# Changing a nanobody against FliW, round by round

The target was the flagellar assembly factor FliW from Paenibacillaceae: MWIETAVLGRIEIAPEQVYLFPKGLPGFEEELRFAILPVEDTGFCYLQSLANAELAFVLINPFSIVPEYEFRLSEEDQLELGIEDQVIVYSIVTLREPFKRSTLNLLAPIVLSPATGSGRQVVLHHNDYGARHPLAAAGEGA

The starting nanobody, numbered sequentially along its chain, was: EVQLVESGGGVVQPGGSLRLSCVASRITFKMLIAAWYRQTPGNQRDWLATIPYNGEAYYADSVKGRFTVSRDNAKNTVYLQMNSLRPEDTALYYCRDNLRGYWGQGTLVTVSS

This is the structural model for those sequences.
Amino acid sequence: MWIETAVLGRIEIAPEQVYLFPKGLPGFEEELRFAILPVEDTGFCYLQSLANAELAFVLINPFSIVPEYEFRLSEEDQLELGIEDQVIVYSIVTLREPFKRSTLNLLAPIVLSPATGSGRQVVLHHNDYGARHPLAAAGEGA
Amino acid sequence: EVQLVESGGGVVQPGGSLRLSCVASRITFKMLIAAWYRQTPGNQRDWLATIPYNGEAYYADSVKGRFTVSRDNAKNTVYLQMNSLRPEDTALYYCRDNLRGYWGQGTLVTVSS
């Protein structure tokens, strides 16, 4: 299928790259469909709105920064996502100048269920993870 | 209610090896983000390793190069291979589902001469 993106122009994507967010994202509750667009060889990807070419988020695998990352996904979130035998976890990145000042949101990860094609941004309540965790080497030194 | 069950603990000499296993009590429960921890008396549980489903494994510096976490998704089992064991590795070892927060009851590893 074809989608419009502000960053990459008009691109063709596979249906498996599309996820339904039944409640959207906080602050973007009317954005219900997003595509995962890998950025070759970087460990980043885009979470691109299908309805709004100008709306995309930068994502990273949080385990690459905080390997002991953990959370307790509620039964409600598990049911809404249809969690079965796979889960994908991403953190939204806030890019800064210079890039080394960039942060990731460990407080509210993006959780995807490939089996159902569903996604949700989940807010954690049980630890000291922050919304602006340093992206660069500081995560290793903590 | 889901119970994680560790096994493979025991007594071993310094420099020896053990392989721990972790399985869920329900056959349909999958540990999607599995982790290993250990605890000595009077201390908090220490994180050792994490293996996300179909993901690359991650290790604490204290065990990197000596311990290997792996999974067999067909058997719904997560393993911790422990090599070059030292007396300071003596602890109660736990597995955990880091997606949902379920803990096992632990398996004791004793390293002594």

All structures and binding effects described here came from computation, not measurement.

## Round 1: Gln58, Tyr98, Val99 and Leu100

Glutamine in place of Tyr58, tyrosine in place of Asn98, valine in place of Leu99 and leucine in place of Arg100 gave a large predicted loss. Tyr58 had hydrogen-bonded to FliW's Asn61, while CDR3 residues 98 and 99 had paired backbones with target Phe71 and Leu73. The variant could not be placed reliably, and no single change could be blamed. The starting design remained the template.

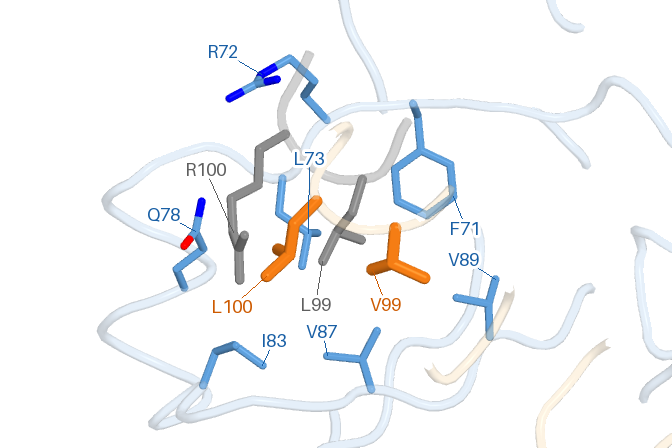
Valine in place of Leu99 and leucine in place of Arg100, with old side chains gray, new ones orange and target residues, including Phe71, Leu73 and Gln78, blue. These views use one predicted model apiece and draw its polar contacts as dashes; the text counts only contacts that most of the models share.

## Round 2: Ala32, Arg58, Phe99 and Ala101

Alanine in place of Leu32, arginine in place of Tyr58, phenylalanine in place of Leu99 and alanine in place of Gly101 brought a large predicted loss and were dropped. Leu32 had rested against FliW's Asp85, Gln86 and Val87, and Leu99 against its Phe71, Leu73 and Val87. Resizing both may have spoiled the fit, but no dependable model of the complex emerged.

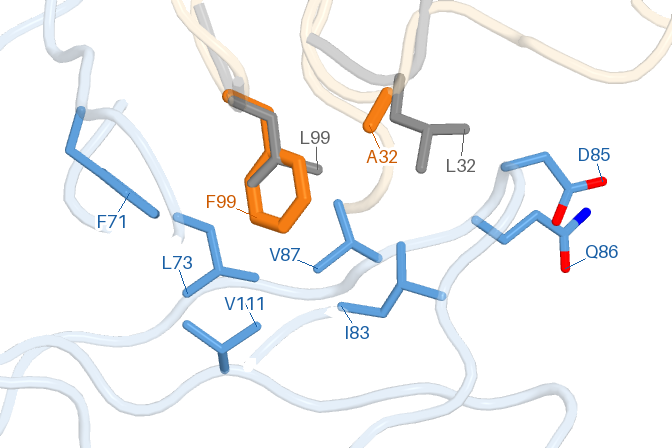
Phenylalanine in place of Leu99 and alanine in place of Leu32, near target Phe71, Leu73 and Val87.

## Round 3: Ile99

Isoleucine in place of Leu99 produced a predicted loss, leaving the template unchanged. It kept the backbone hydrogen bond to target Leu73 and still met Phe71, but both it and the binder's Ile33 lost contact with target Val87. Branching closer to the backbone may have shortened its reach in this setting.

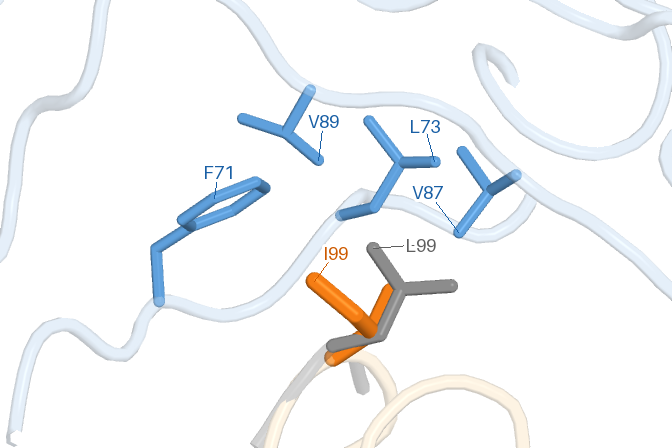
Isoleucine in place of Leu99, with target Phe71, Leu73, Val87 and Val89.

## Round 4: Phe99

With phenylalanine in place of Leu99, the result was a predicted loss, and leucine stayed. The variant's position on FliW was uncertain. An aromatic ring was perhaps too bulky for the space leucine had occupied among target Phe71, Leu73 and Val87.

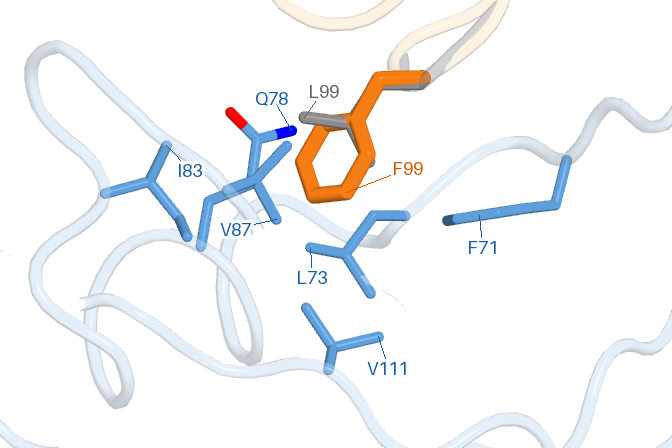
Phenylalanine in place of Leu99, beside target Phe71, Leu73 and Val87.

## Round 5: Gly28, Leu29, Ile53 and Ile99

Glycine in place of Thr28, leucine in place of Phe29, isoleucine in place of Tyr53 and isoleucine in place of Leu99 yielded a predicted gain and formed the new template. Positions 28 and 29 had no stable contact with FliW before or after. Ile53 only grazed target Asp85, where tyrosine had lain against Asp85 and Gln86.

This time Ile99 reached target Val87, and the binder's Tyr37 gained a hydrogen bond to Glu70 of FliW. A change that was unfavorable alone thus belonged to a favorable set, though the credit could not be divided.

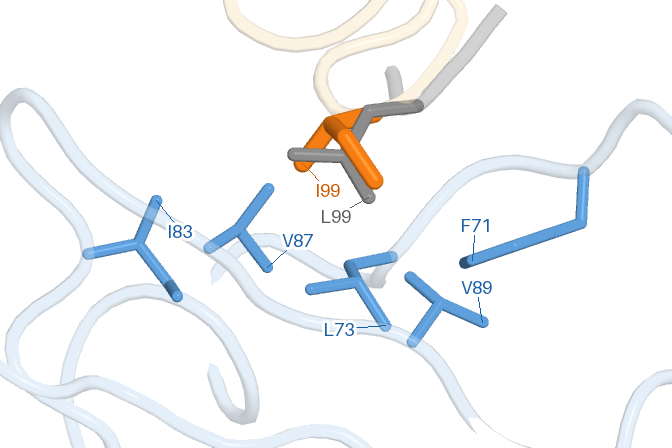
Isoleucine in place of Leu99, among target Phe71, Leu73, Ile83 and Val87.

## Round 6: Asp28, Ala32, Leu52 and Leu99

Aspartate in place of Gly28, alanine in place of Leu32, leucine in place of Pro52 and leucine in place of Ile99 led to a large predicted loss, so none was kept. No trustworthy binding arrangement was found. As in round 2, shortening Leu32 could have removed its contact with target Asp85 through Val87, but the other changes might equally have mattered.

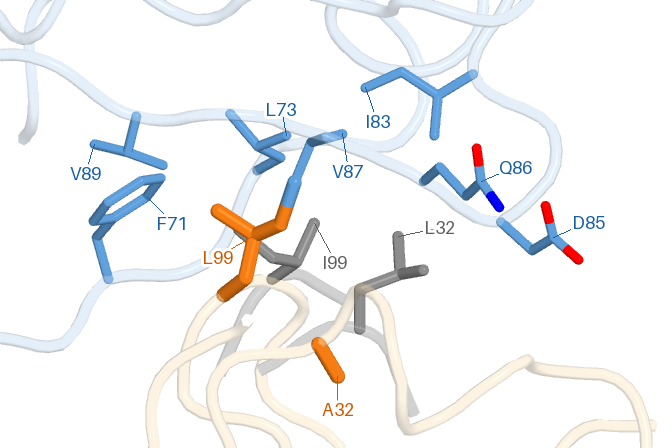
Leucine in place of Ile99 and alanine in place of Leu32, near target Leu73, Gln86 and Val87.

## Round 7: Ile52

Isoleucine in place of Pro52 earned a predicted gain and was carried forward. In the template, this CDR2 proline had made no lasting contact, whereas isoleucine settled against Phe63 in a helix of FliW. Covering that ring with a nonpolar side chain probably outweighed the contact lost between the binder's Tyr58 and target Ser64.

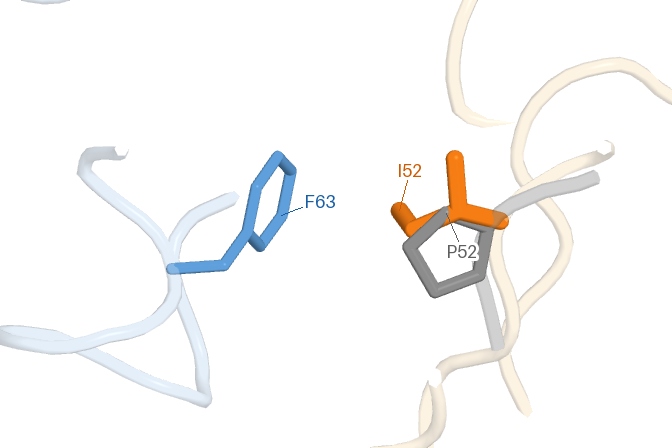
Isoleucine in place of Pro52, next to target Phe63.

## Round 8: Ser32

Putting serine in place of Leu32 meant a predicted loss, and the template stood. Serine hydrogen-bonded to the backbone of target Val87 but gave up leucine's contact with Asp85. Other CDR1 residues gained polar contacts, including a salt bridge from Arg26 to target Glu84, while Ile33 parted from target Val87 and Tyr37 from target Glu70. Polar groups must shed water to pair up, so the new bonds may not have repaid what was lost.

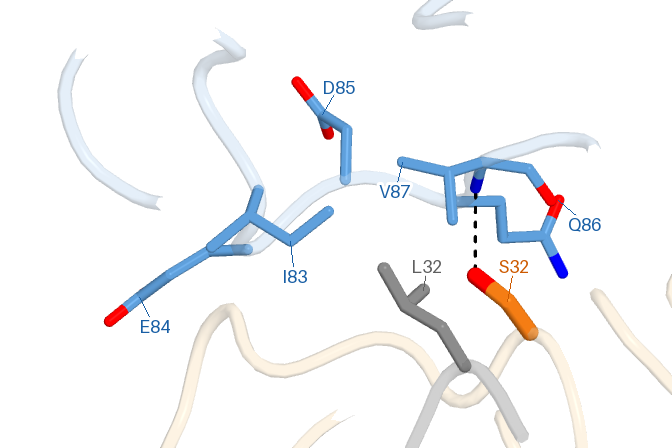
Serine in place of Leu32, along target Ile83 through Val87.

## Round 9: Gly100

Glycine in place of Arg100 delivered a predicted gain and joined the template. Arginine had only brushed FliW's Arg72, Gln78, Ile83 and Glu84, so little was sacrificed. The binder's Asn98 now hydrogen-bonded to the backbone of target Tyr69 and leaned on target Phe71, which Ile99 released. Glycine's small size and backbone freedom may have let CDR3 seat itself better.

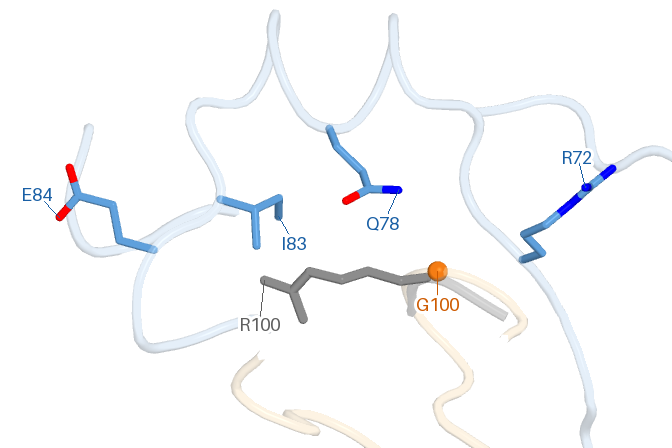
Glycine in place of Arg100, with target Arg72, Gln78, Ile83 and Glu84.

## Round 10: Ser32

Serine in place of Leu32, tried on the updated template, again showed a predicted loss and was discarded. Once more it bonded to the backbone of target Val87 and left Asp85, while the binder's Ile33 lost its hold on Val87. The repetition suggested that this patch favored nonpolar bulk over an added hydrogen bond.

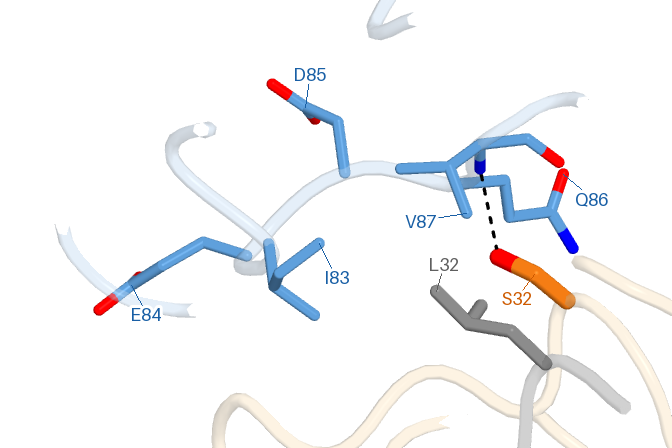
Serine in place of Leu32, facing target Asp85, Gln86 and Val87.

## Round 11: Leu31

Leucine in place of Met31 left predicted binding essentially unchanged and was not adopted. Neither side chain engaged FliW consistently, which probably explained why exchanging similar nonpolar residues mattered so little.

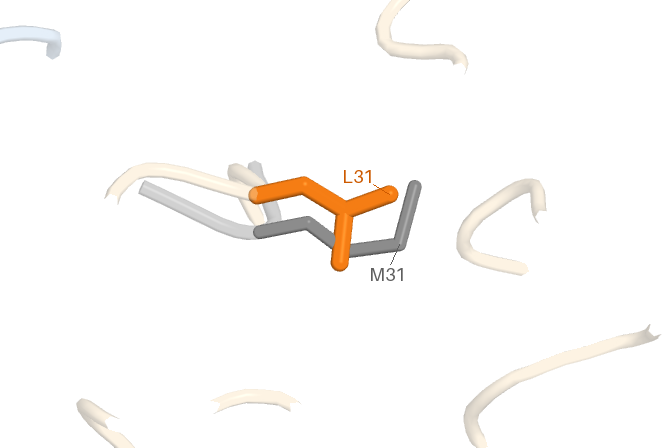
Leucine in place of Met31, with no target residue close enough to draw.

## Round 12: Ser101

Serine in place of Gly101 caused a large predicted loss, so glycine was retained. It had merely skimmed target Arg72, and the variant had no reliable placement, so contacts did not explain the result. CDR3 may have needed a backbone shape that glycine adopts most easily.

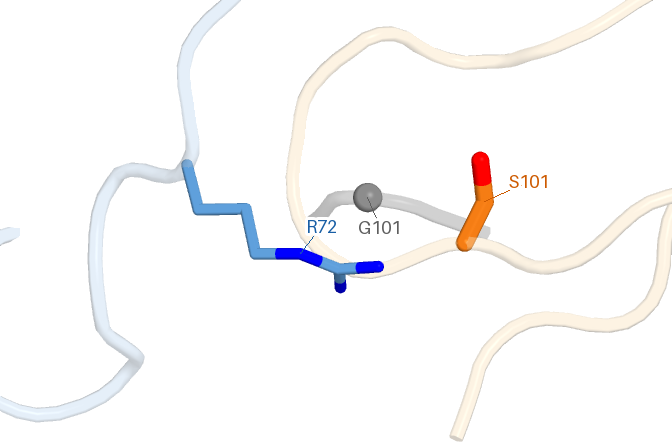
Serine in place of Gly101, near target Arg72.

## Round 13: Ala32, Leu52, Phe53 and Leu99

Alanine in place of Leu32, leucine in place of Ile52, phenylalanine in place of Ile53 and leucine in place of Ile99 added up to a large predicted loss, and the template held. Leu52 still met target Phe63, Phe53 reached Asp85 as well as Gln86, and Leu99 exchanged Val87 for Phe71. Ala32, however, scarcely reached FliW, and the binder's Tyr37, Arg96 and Asn98 lost hydrogen bonds to it. The serine results made the short side chain at 32 a plausible contributor, although alanine was never tested alone.

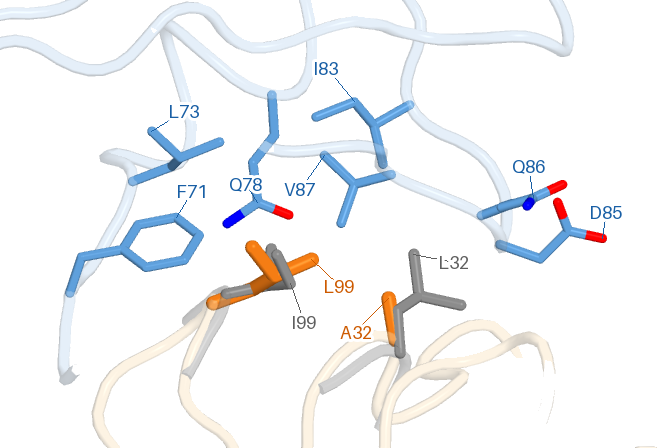
Leucine in place of Ile99 and alanine in place of Leu32, with target Phe71, Leu73, Asp85 and Val87.

## Round 14: Asp100

For aspartate in place of Gly100, the predicted loss was large, and the change was rejected. Glycine had lightly touched target Arg72 and Gln78. An acid might have been expected to pair with that arginine, yet no convincing complex was modelled. This hinted that the benefit in round 9 owed more to room or flexibility than to removing a positive charge.

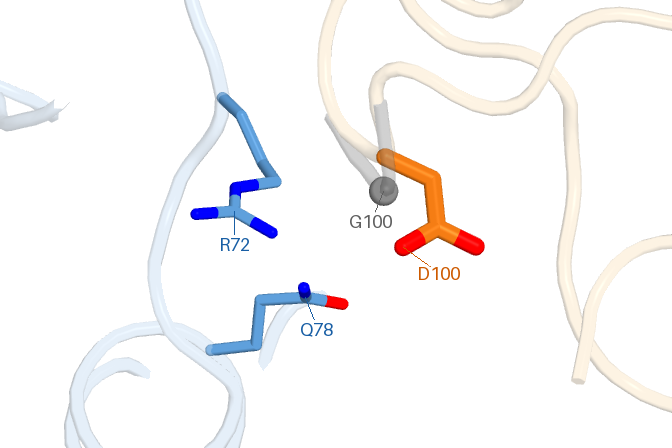
Aspartate in place of Gly100, laid onto the earlier design's pose beside target Arg72 and Gln78.

## Round 15: Glu102

Glutamate in place of Tyr102 resulted in a large predicted loss and was set aside. Tyrosine had made no persistent contact with FliW, and the variant's binding position was unresolved, leaving the cause unclear. The ring may have supported CDR3 from within the nanobody.

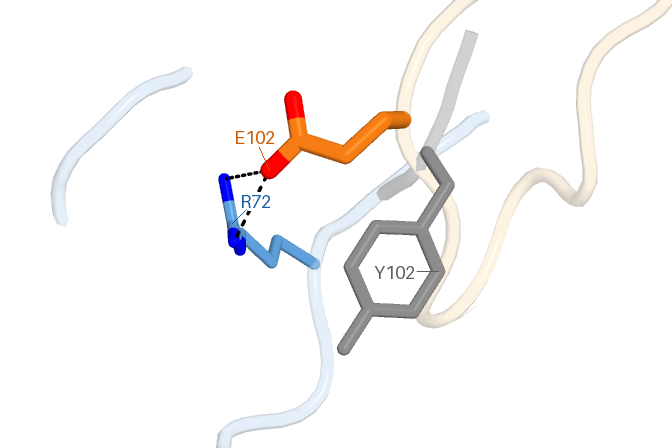
Glutamate in place of Tyr102, with target Arg72.

## The resulting design

The template from round 9 was the best overall, with a large predicted gain over the start and a confidently modelled interface. It carried Gly28, Leu29, Ile52, Ile53, Ile99 and Gly100.

Its sequence was: EVQLVESGGGVVQPGGSLRLSCVASRIGLKMLIAAWYRQTPGNQRDWLATIIINGEAYYADSVKGRFTVSRDNAKNTVYLQMNSLRPEDTALYYCRDNIGGYWGQGTLVTVSS

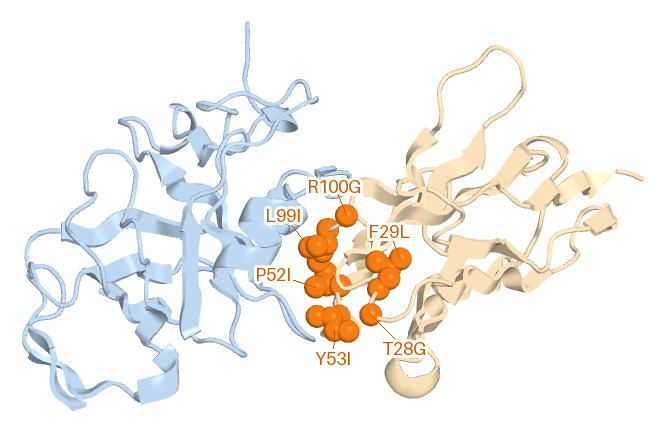
The whole final complex, with FliW pale blue, the nanobody pale orange and side chains that differ from the start as orange spheres.

## What the predictions favored against FliW

The predictions favored aliphatic side chains on FliW's nonpolar patches: Leu32 against target Asp85 through Val87, Ile33 and Ile52 against target Phe63, and Ile99 against target Leu73 and Val87. The choice between leucine and isoleucine at 99 appeared to depend on the surrounding sequence. The binder's aromatic Trp47 and Tyr58 covered target Pro67, though neither was tested alone.

Polar contacts completed the modelled interface. The binder's Arg96 formed a salt bridge with target Glu70, to which Tyr37 also hydrogen-bonded, while Asn98 and the backbone of Ile99 bonded to FliW's backbone at Tyr69 and Leu73. Glycine was preferred at binder positions 100 and 101.

The predictions argued against a small residue at binder position 32, phenylalanine at 99, aspartate at 100, serine at 101 and glutamate at 102. At positions 100 to 102, even residues that hardly touched the target were not free to change.